# Designing an antibody against the UvrC GIY-YIG domain

The target is the GIY-YIG domain of UvrABC system protein C from Rickettsia conorii: ERSGVYRMFDVNKQVLYVGKAKNLKKRLTNYIKSNLDNKTLRMIANTCFLEYSITNSEVEALLLEAQLIKKFQPKFNI

The starting binder is an antibody Fv: VH: QVQLQESGPGLVKPSQTLSLTCSFSGFSFDTPIFAIGWIRQPSGKGLEWLAHISGGDKKSYNPSLKSRLTISKDTSKNQVSLKITSVTAADTAVYFCAHGVGADHILTYWGQGTLVTVSS VL: DIQMTQSTSSLSASVGDRVTITCRASQSIDNDLNWYQQKPGKAVKLLIYYTSHLQSGVPSRFSGSGSGTDYTLTISSLQQEDFATYFCQQGRSTPLTFGQGTKLEIK

The site includes helical target residues from K25 to I32 and from N38 to N46, the loop between them, T47 and the strand C48 to L50, with M8 and V11 nearby. Antibody residues are marked heavy or light, and numbering is sequential along each chain. All structures and binding outcomes here are computed, not measured. Each design is compared with its parent, the best design so far.

## The heavy loops and light CDR-L2

Problem: The starting antibody has no reliably modelled position on the target, so its contacts are unknown. What does heavy G102F do in CDR-H3?

Solution: Computed binding goes down, and the parent stays. The placement remains uncertain, so contacts cannot explain why.

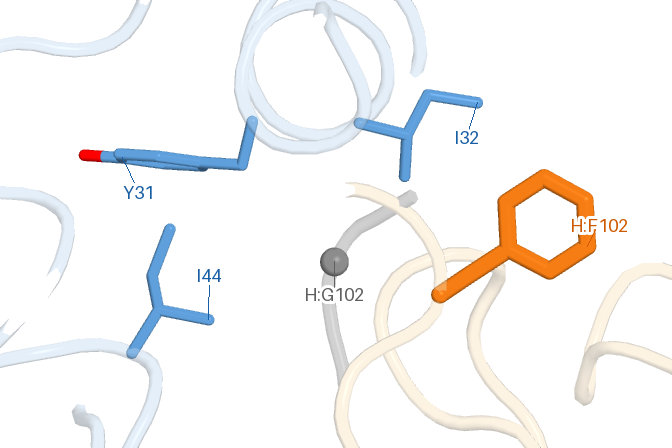
Heavy G102F is shown with target Y31, I32 and I44, with the old side chain gray, the new one orange and the target blue. The close-ups each come from a single predicted structure, whose polar contacts are dashed; the description keeps to bonds found in a majority of the models.

Problem: From the same parent, what about heavy T31L in CDR-H1 with light H53D in CDR-L2?

Solution: Predicted affinity is about the same, and neither swap is kept. There is still no dependable interface to inspect.

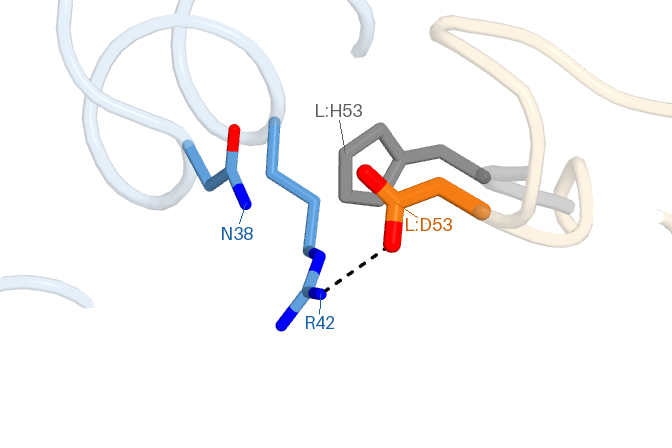
Light H53D is shown with target N38 and R42.

Problem: What if that histidine, its contacts unknown, becomes phenylalanine in light H53F?

Solution: Predicted affinity increases, making this the parent. The antibody now has a defined placement, with light F53 against target N38, L41 and R42. A nonpolar ring probably suits the leucine and the arginine's hydrocarbon stem better than the more polar histidine or charged aspartate.

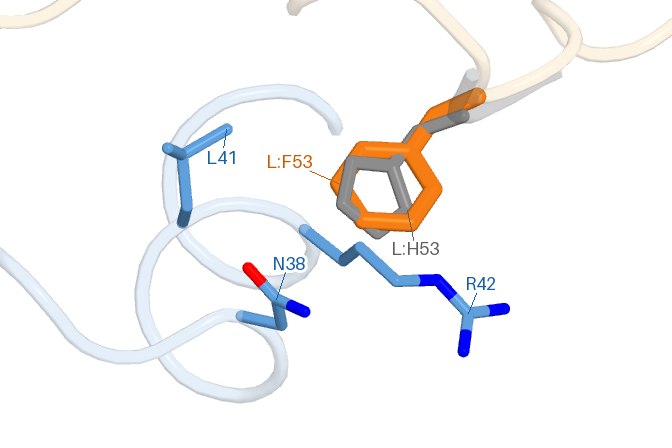
Light H53F is shown with target N38, L41 and R42.

## Heavy CDR-H1 and the helix around target L28

Problem: Heavy P32 only grazes target T29 and I32, while heavy G56 in CDR-H2 has no consistent contact. What follows from heavy P32L with G56D?

Solution: The modelled interface improves, and both swaps carry forward. Heavy L32 lies against target K25, L28 and I32, while heavy D56 finds no regular partner. Heavy T31 and I33 also gain target L28, and heavy F34 gains target L50. Leucine's reach along the helix is a plausible cause, though this design does not separate the swaps.

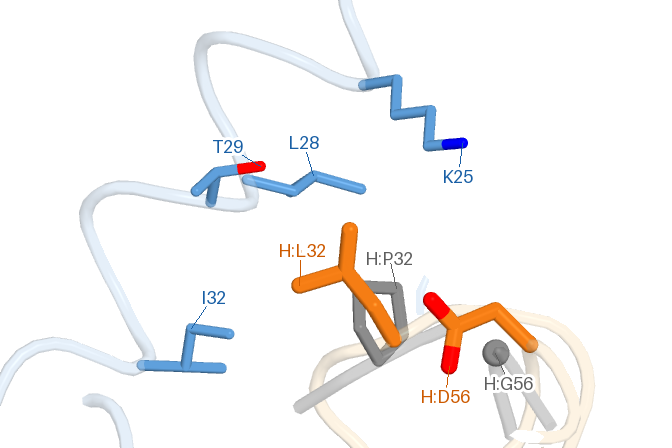
Heavy P32L and G56D are shown with target K25, L28, T29 and I32.

Problem: Heavy L32 meets target K25, L28 and I32, and heavy A103 also touches I32. How does heavy L32V with A103W fare?

Solution: This design is expected to be a weaker binder and is dropped. Heavy W103 spreads over target I32, K33, S34 and L36 and hydrogen-bonds to the K33 backbone. However, heavy V32 misses target K25, and heavy I33 loses target L28. Those losses may outweigh the gains, but either swap could be responsible.

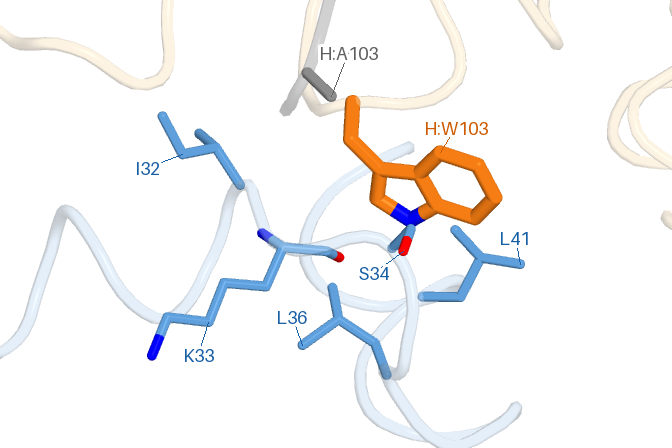
Heavy A103W is shown with target I32, K33, S34, L36 and L41.

## The helix from target N38 to N46

Problem: Heavy V101 rests on target I44 and A45, while heavy G102 skims target Y31, I32 and I44. What happens with heavy V101S and G102P?

Solution: Predicted affinity decreases sharply, so the parent stays. Heavy S101 only brushes target I44, and heavy P102 scarcely reaches target I32. Heavy I33 trades target I32 for Y31. Putting a small polar serine against a nonpolar patch is a likely cost, although the swaps are not separated here.

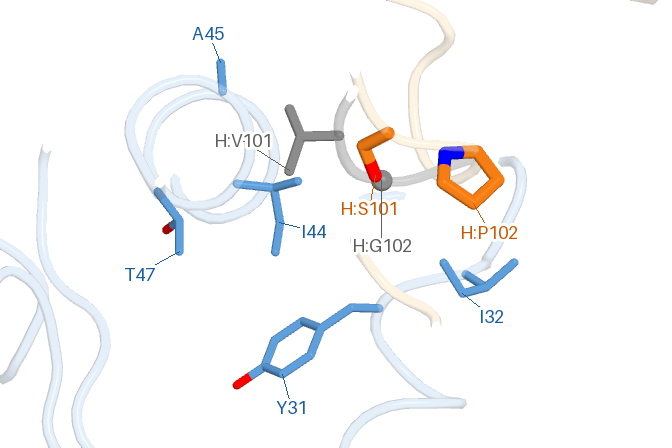
Heavy V101S and G102P are shown with target Y31, I32, I44, A45 and T47.

Problem: Light Y50 contacts target L41, and light F53 now lies on target N38 and R42. What do light Y50L and F53W do together?

Solution: Computed binding goes far down, and the pair is discarded. The antibody can no longer be placed reliably. Losing one ring or enlarging the other might spoil the fit, but there are no trustworthy contacts to tell which.

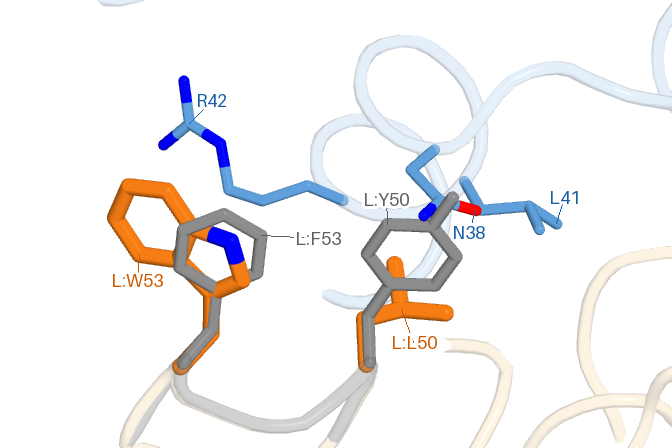
Light Y50L and F53W are shown with target N38, L41 and R42, with the old binder laid onto the new pose.

Problem: Heavy V101 sits against target I44 and A45. What is the effect of heavy V101W?

Solution: Predicted affinity is much lower, and valine stays. The binding arrangement again becomes uncertain. Tryptophan is hydrophobic too, but probably too bulky for this spot.

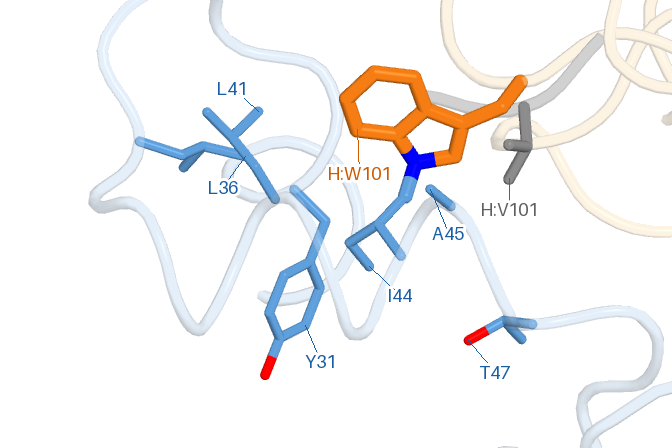
Heavy V101W is shown with target Y31, L36, L41, I44, A45 and T47.

Problem: Light F53 touches target N38 and R42. What does adding a hydroxyl through light F53Y do?

Solution: Computed binding is essentially unchanged, so phenylalanine remains. Tyrosine keeps both contacts and hydrogen-bonds to target N38, while heavy Q1 bonds to the target V11 backbone. Such bonds may merely replace ones made with water.

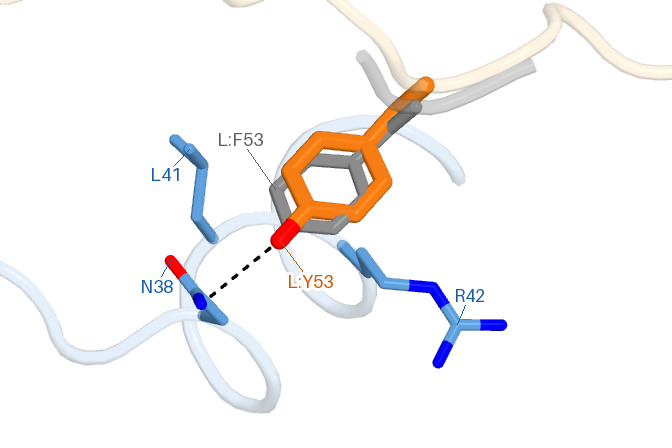
Light F53Y is shown with target N38, L41 and R42.

## Heavy CDR-H1 between helix and strand

Problem: Heavy L32 spans target K25, L28 and I32. What happens when heavy L32P restores proline, with heavy D56 still present?

Solution: The modelled interface deteriorates, and leucine is retained. Proline holds only target L28. Heavy F34 loses target F49 and L50, and heavy V101 loses target I44, despite gains elsewhere on target L41 and L50. This single swap shows that leucine matters to the prediction, probably by covering the helix and positioning its neighbours.

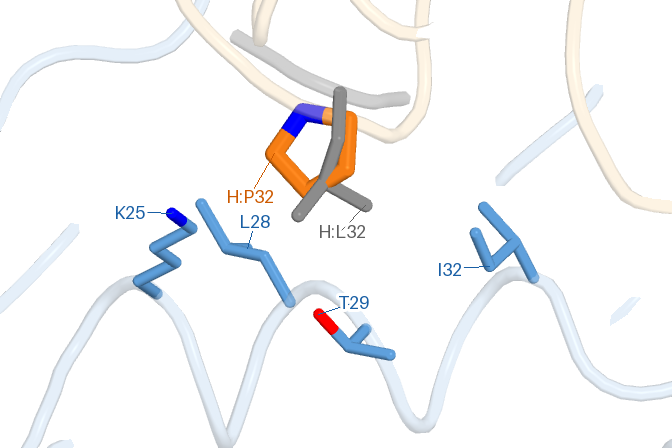
Heavy L32P is shown with target K25, L28, T29 and I32.

## Along heavy CDR-H3

Problem: Heavy T108 just reaches target A45. What comes of heavy T108W?

Solution: The design is expected to be a much weaker binder and is set aside. Tryptophan presses on target A45, but heavy T31 loses target L28, heavy A103 loses target I32, and light F53 loses target R42. New contacts with target T47, L50 and Y52 suggest that its bulk pushes the antibody toward the strand.

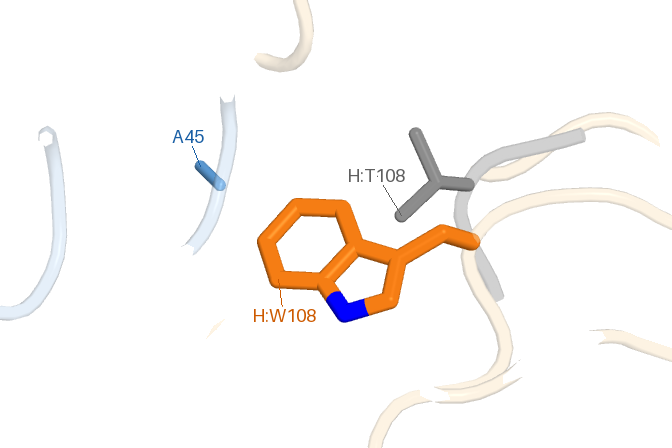
Heavy T108W is shown with target A45.

Problem: Heavy Y109 lightly touches target V11 and C48. Does removing its hydroxyl through heavy Y109F matter?

Solution: Predicted affinity holds about level, and the parent stays. Phenylalanine settles against target C48, but this contact and the hydroxyl seem to make little net difference.

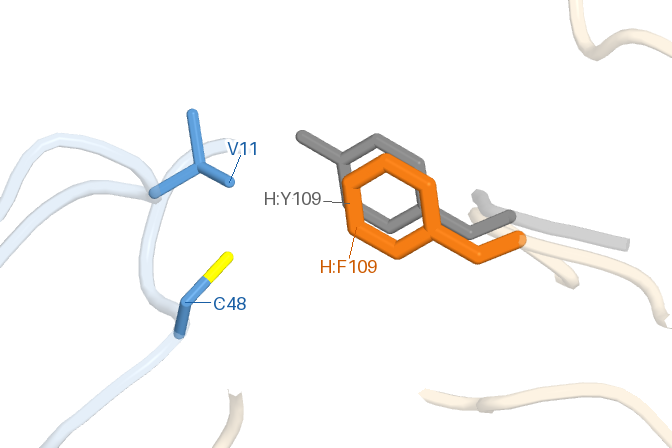
Heavy Y109F is shown with target V11 and C48.

Problem: Heavy V101 covers target I44 and A45. How does heavy V101Q compare?

Solution: Predicted affinity is lower, so the swap is dropped. Glutamine keeps target A45 and hydrogen-bonds to the target T47 backbone, but gives up I44. Heavy S28 loses its hydrogen bond to target L50, heavy F34 loses L50 too, and heavy L32 loses target K25. Taken with serine and tryptophan, this suggests a need for a compact nonpolar side chain.

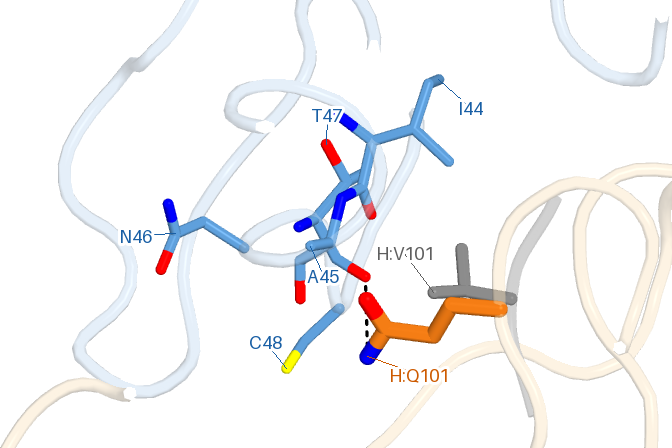
Heavy V101Q is shown with target I44, A45, N46, T47 and C48.

Problem: Heavy G100 makes no lasting contact with the target. What does heavy G100M do?

Solution: Computed binding goes up, and this becomes the parent. Methionine makes no lasting contact either. Light Y49 and F53 gain target L41, while heavy F34 loses target L50. Direct contacts do not explain the gain, though replacing flexible glycine may steady the loop.

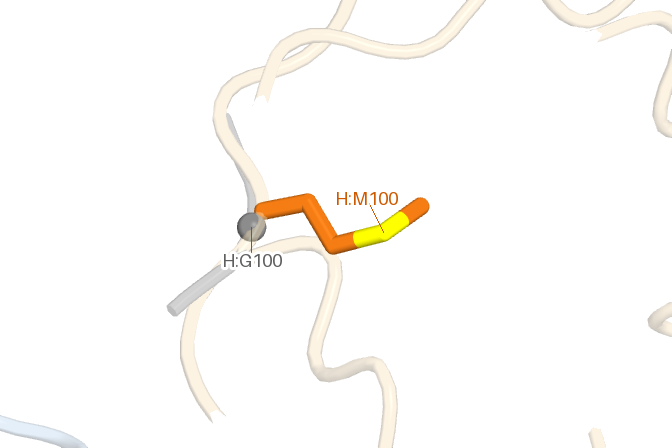
Heavy G100M is shown, with no target residue close enough to draw.

Problem: In this parent, heavy G102 only grazes target I44. What does heavy G102P do alone?

Solution: Predicted affinity is higher, and the swap is kept. Proline rests on target I32, which heavy I33 gives up, and heavy F34 regains target L50. Its small ring may fix the loop's shape in a way phenylalanine cannot. The result points to serine as the liability in the earlier pair, though that design also lacks heavy M100.

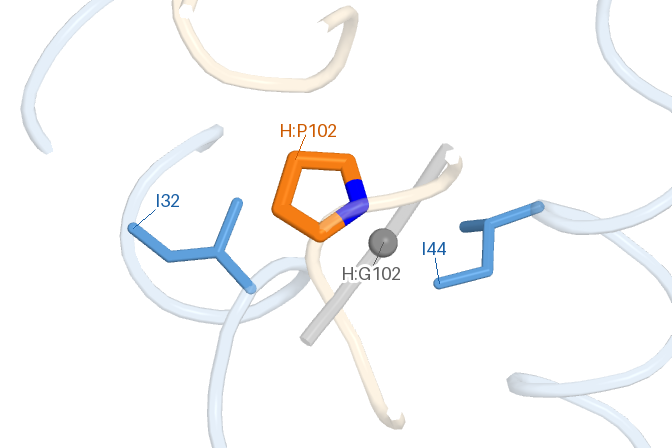
Heavy G102P is shown with target I32 and I44.

## The whole interface

The best design carries light H53F and heavy P32L, G56D, G100M and G102P: VH: QVQLQESGPGLVKPSQTLSLTCSFSGFSFDTLIFAIGWIRQPSGKGLEWLAHISGDDKKSYNPSLKSRLTISKDTSKNQVSLKITSVTAADTAVYFCAHMVPADHILTYWGQGTLVTVSS VL: DIQMTQSTSSLSASVGDRVTITCRASQSIDNDLNWYQQKPGKAVKLLIYYTSFLQSGVPSRFSGSGSGTDYTLTISSLQQEDFATYFCQQGRSTPLTFGQGTKLEIK

It is expected to be a much stronger binder than the start, and its interface is confidently modelled.

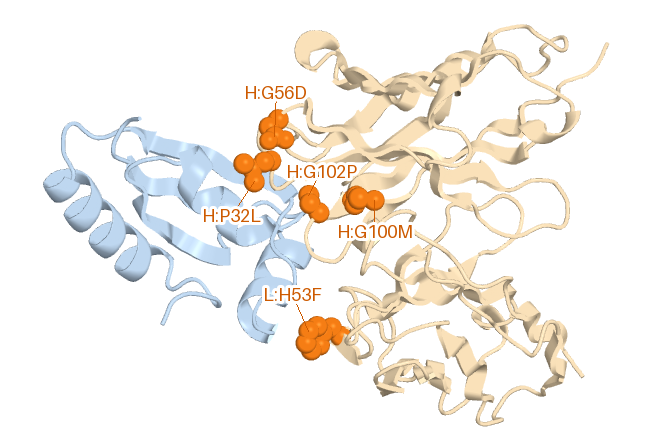
The final complex is shown with the target pale blue, the binder pale orange and side chains that differ from the start as orange spheres.

The predictions favor nonpolar coverage of both target helices. Leucine at heavy 32 spans target K25, L28 and I32, supported by heavy T31 and I33. Compact valine at heavy 101 fits target I44 and A45, while small heavy P102 and A103 meet target I32. Phenylalanine or tyrosine suits light 53 against target N38 and R42, with light Y49 and Y50 along the same helix.

At the strand, heavy S28 hydrogen-bonds to the backbone of target C48 and L50, flanked by the rings of heavy F27 and F34, although no swap tests these positions. Methionine at heavy 100 appears to help indirectly.

The predictions argue against polar or bulky residues at heavy 101, proline at heavy 32, phenylalanine at heavy 102, tryptophan at heavy 108, and light Y50L combined with F53W. They favor preserving the existing fit on the helices over adding bulk or hydrogen bonds at its expense.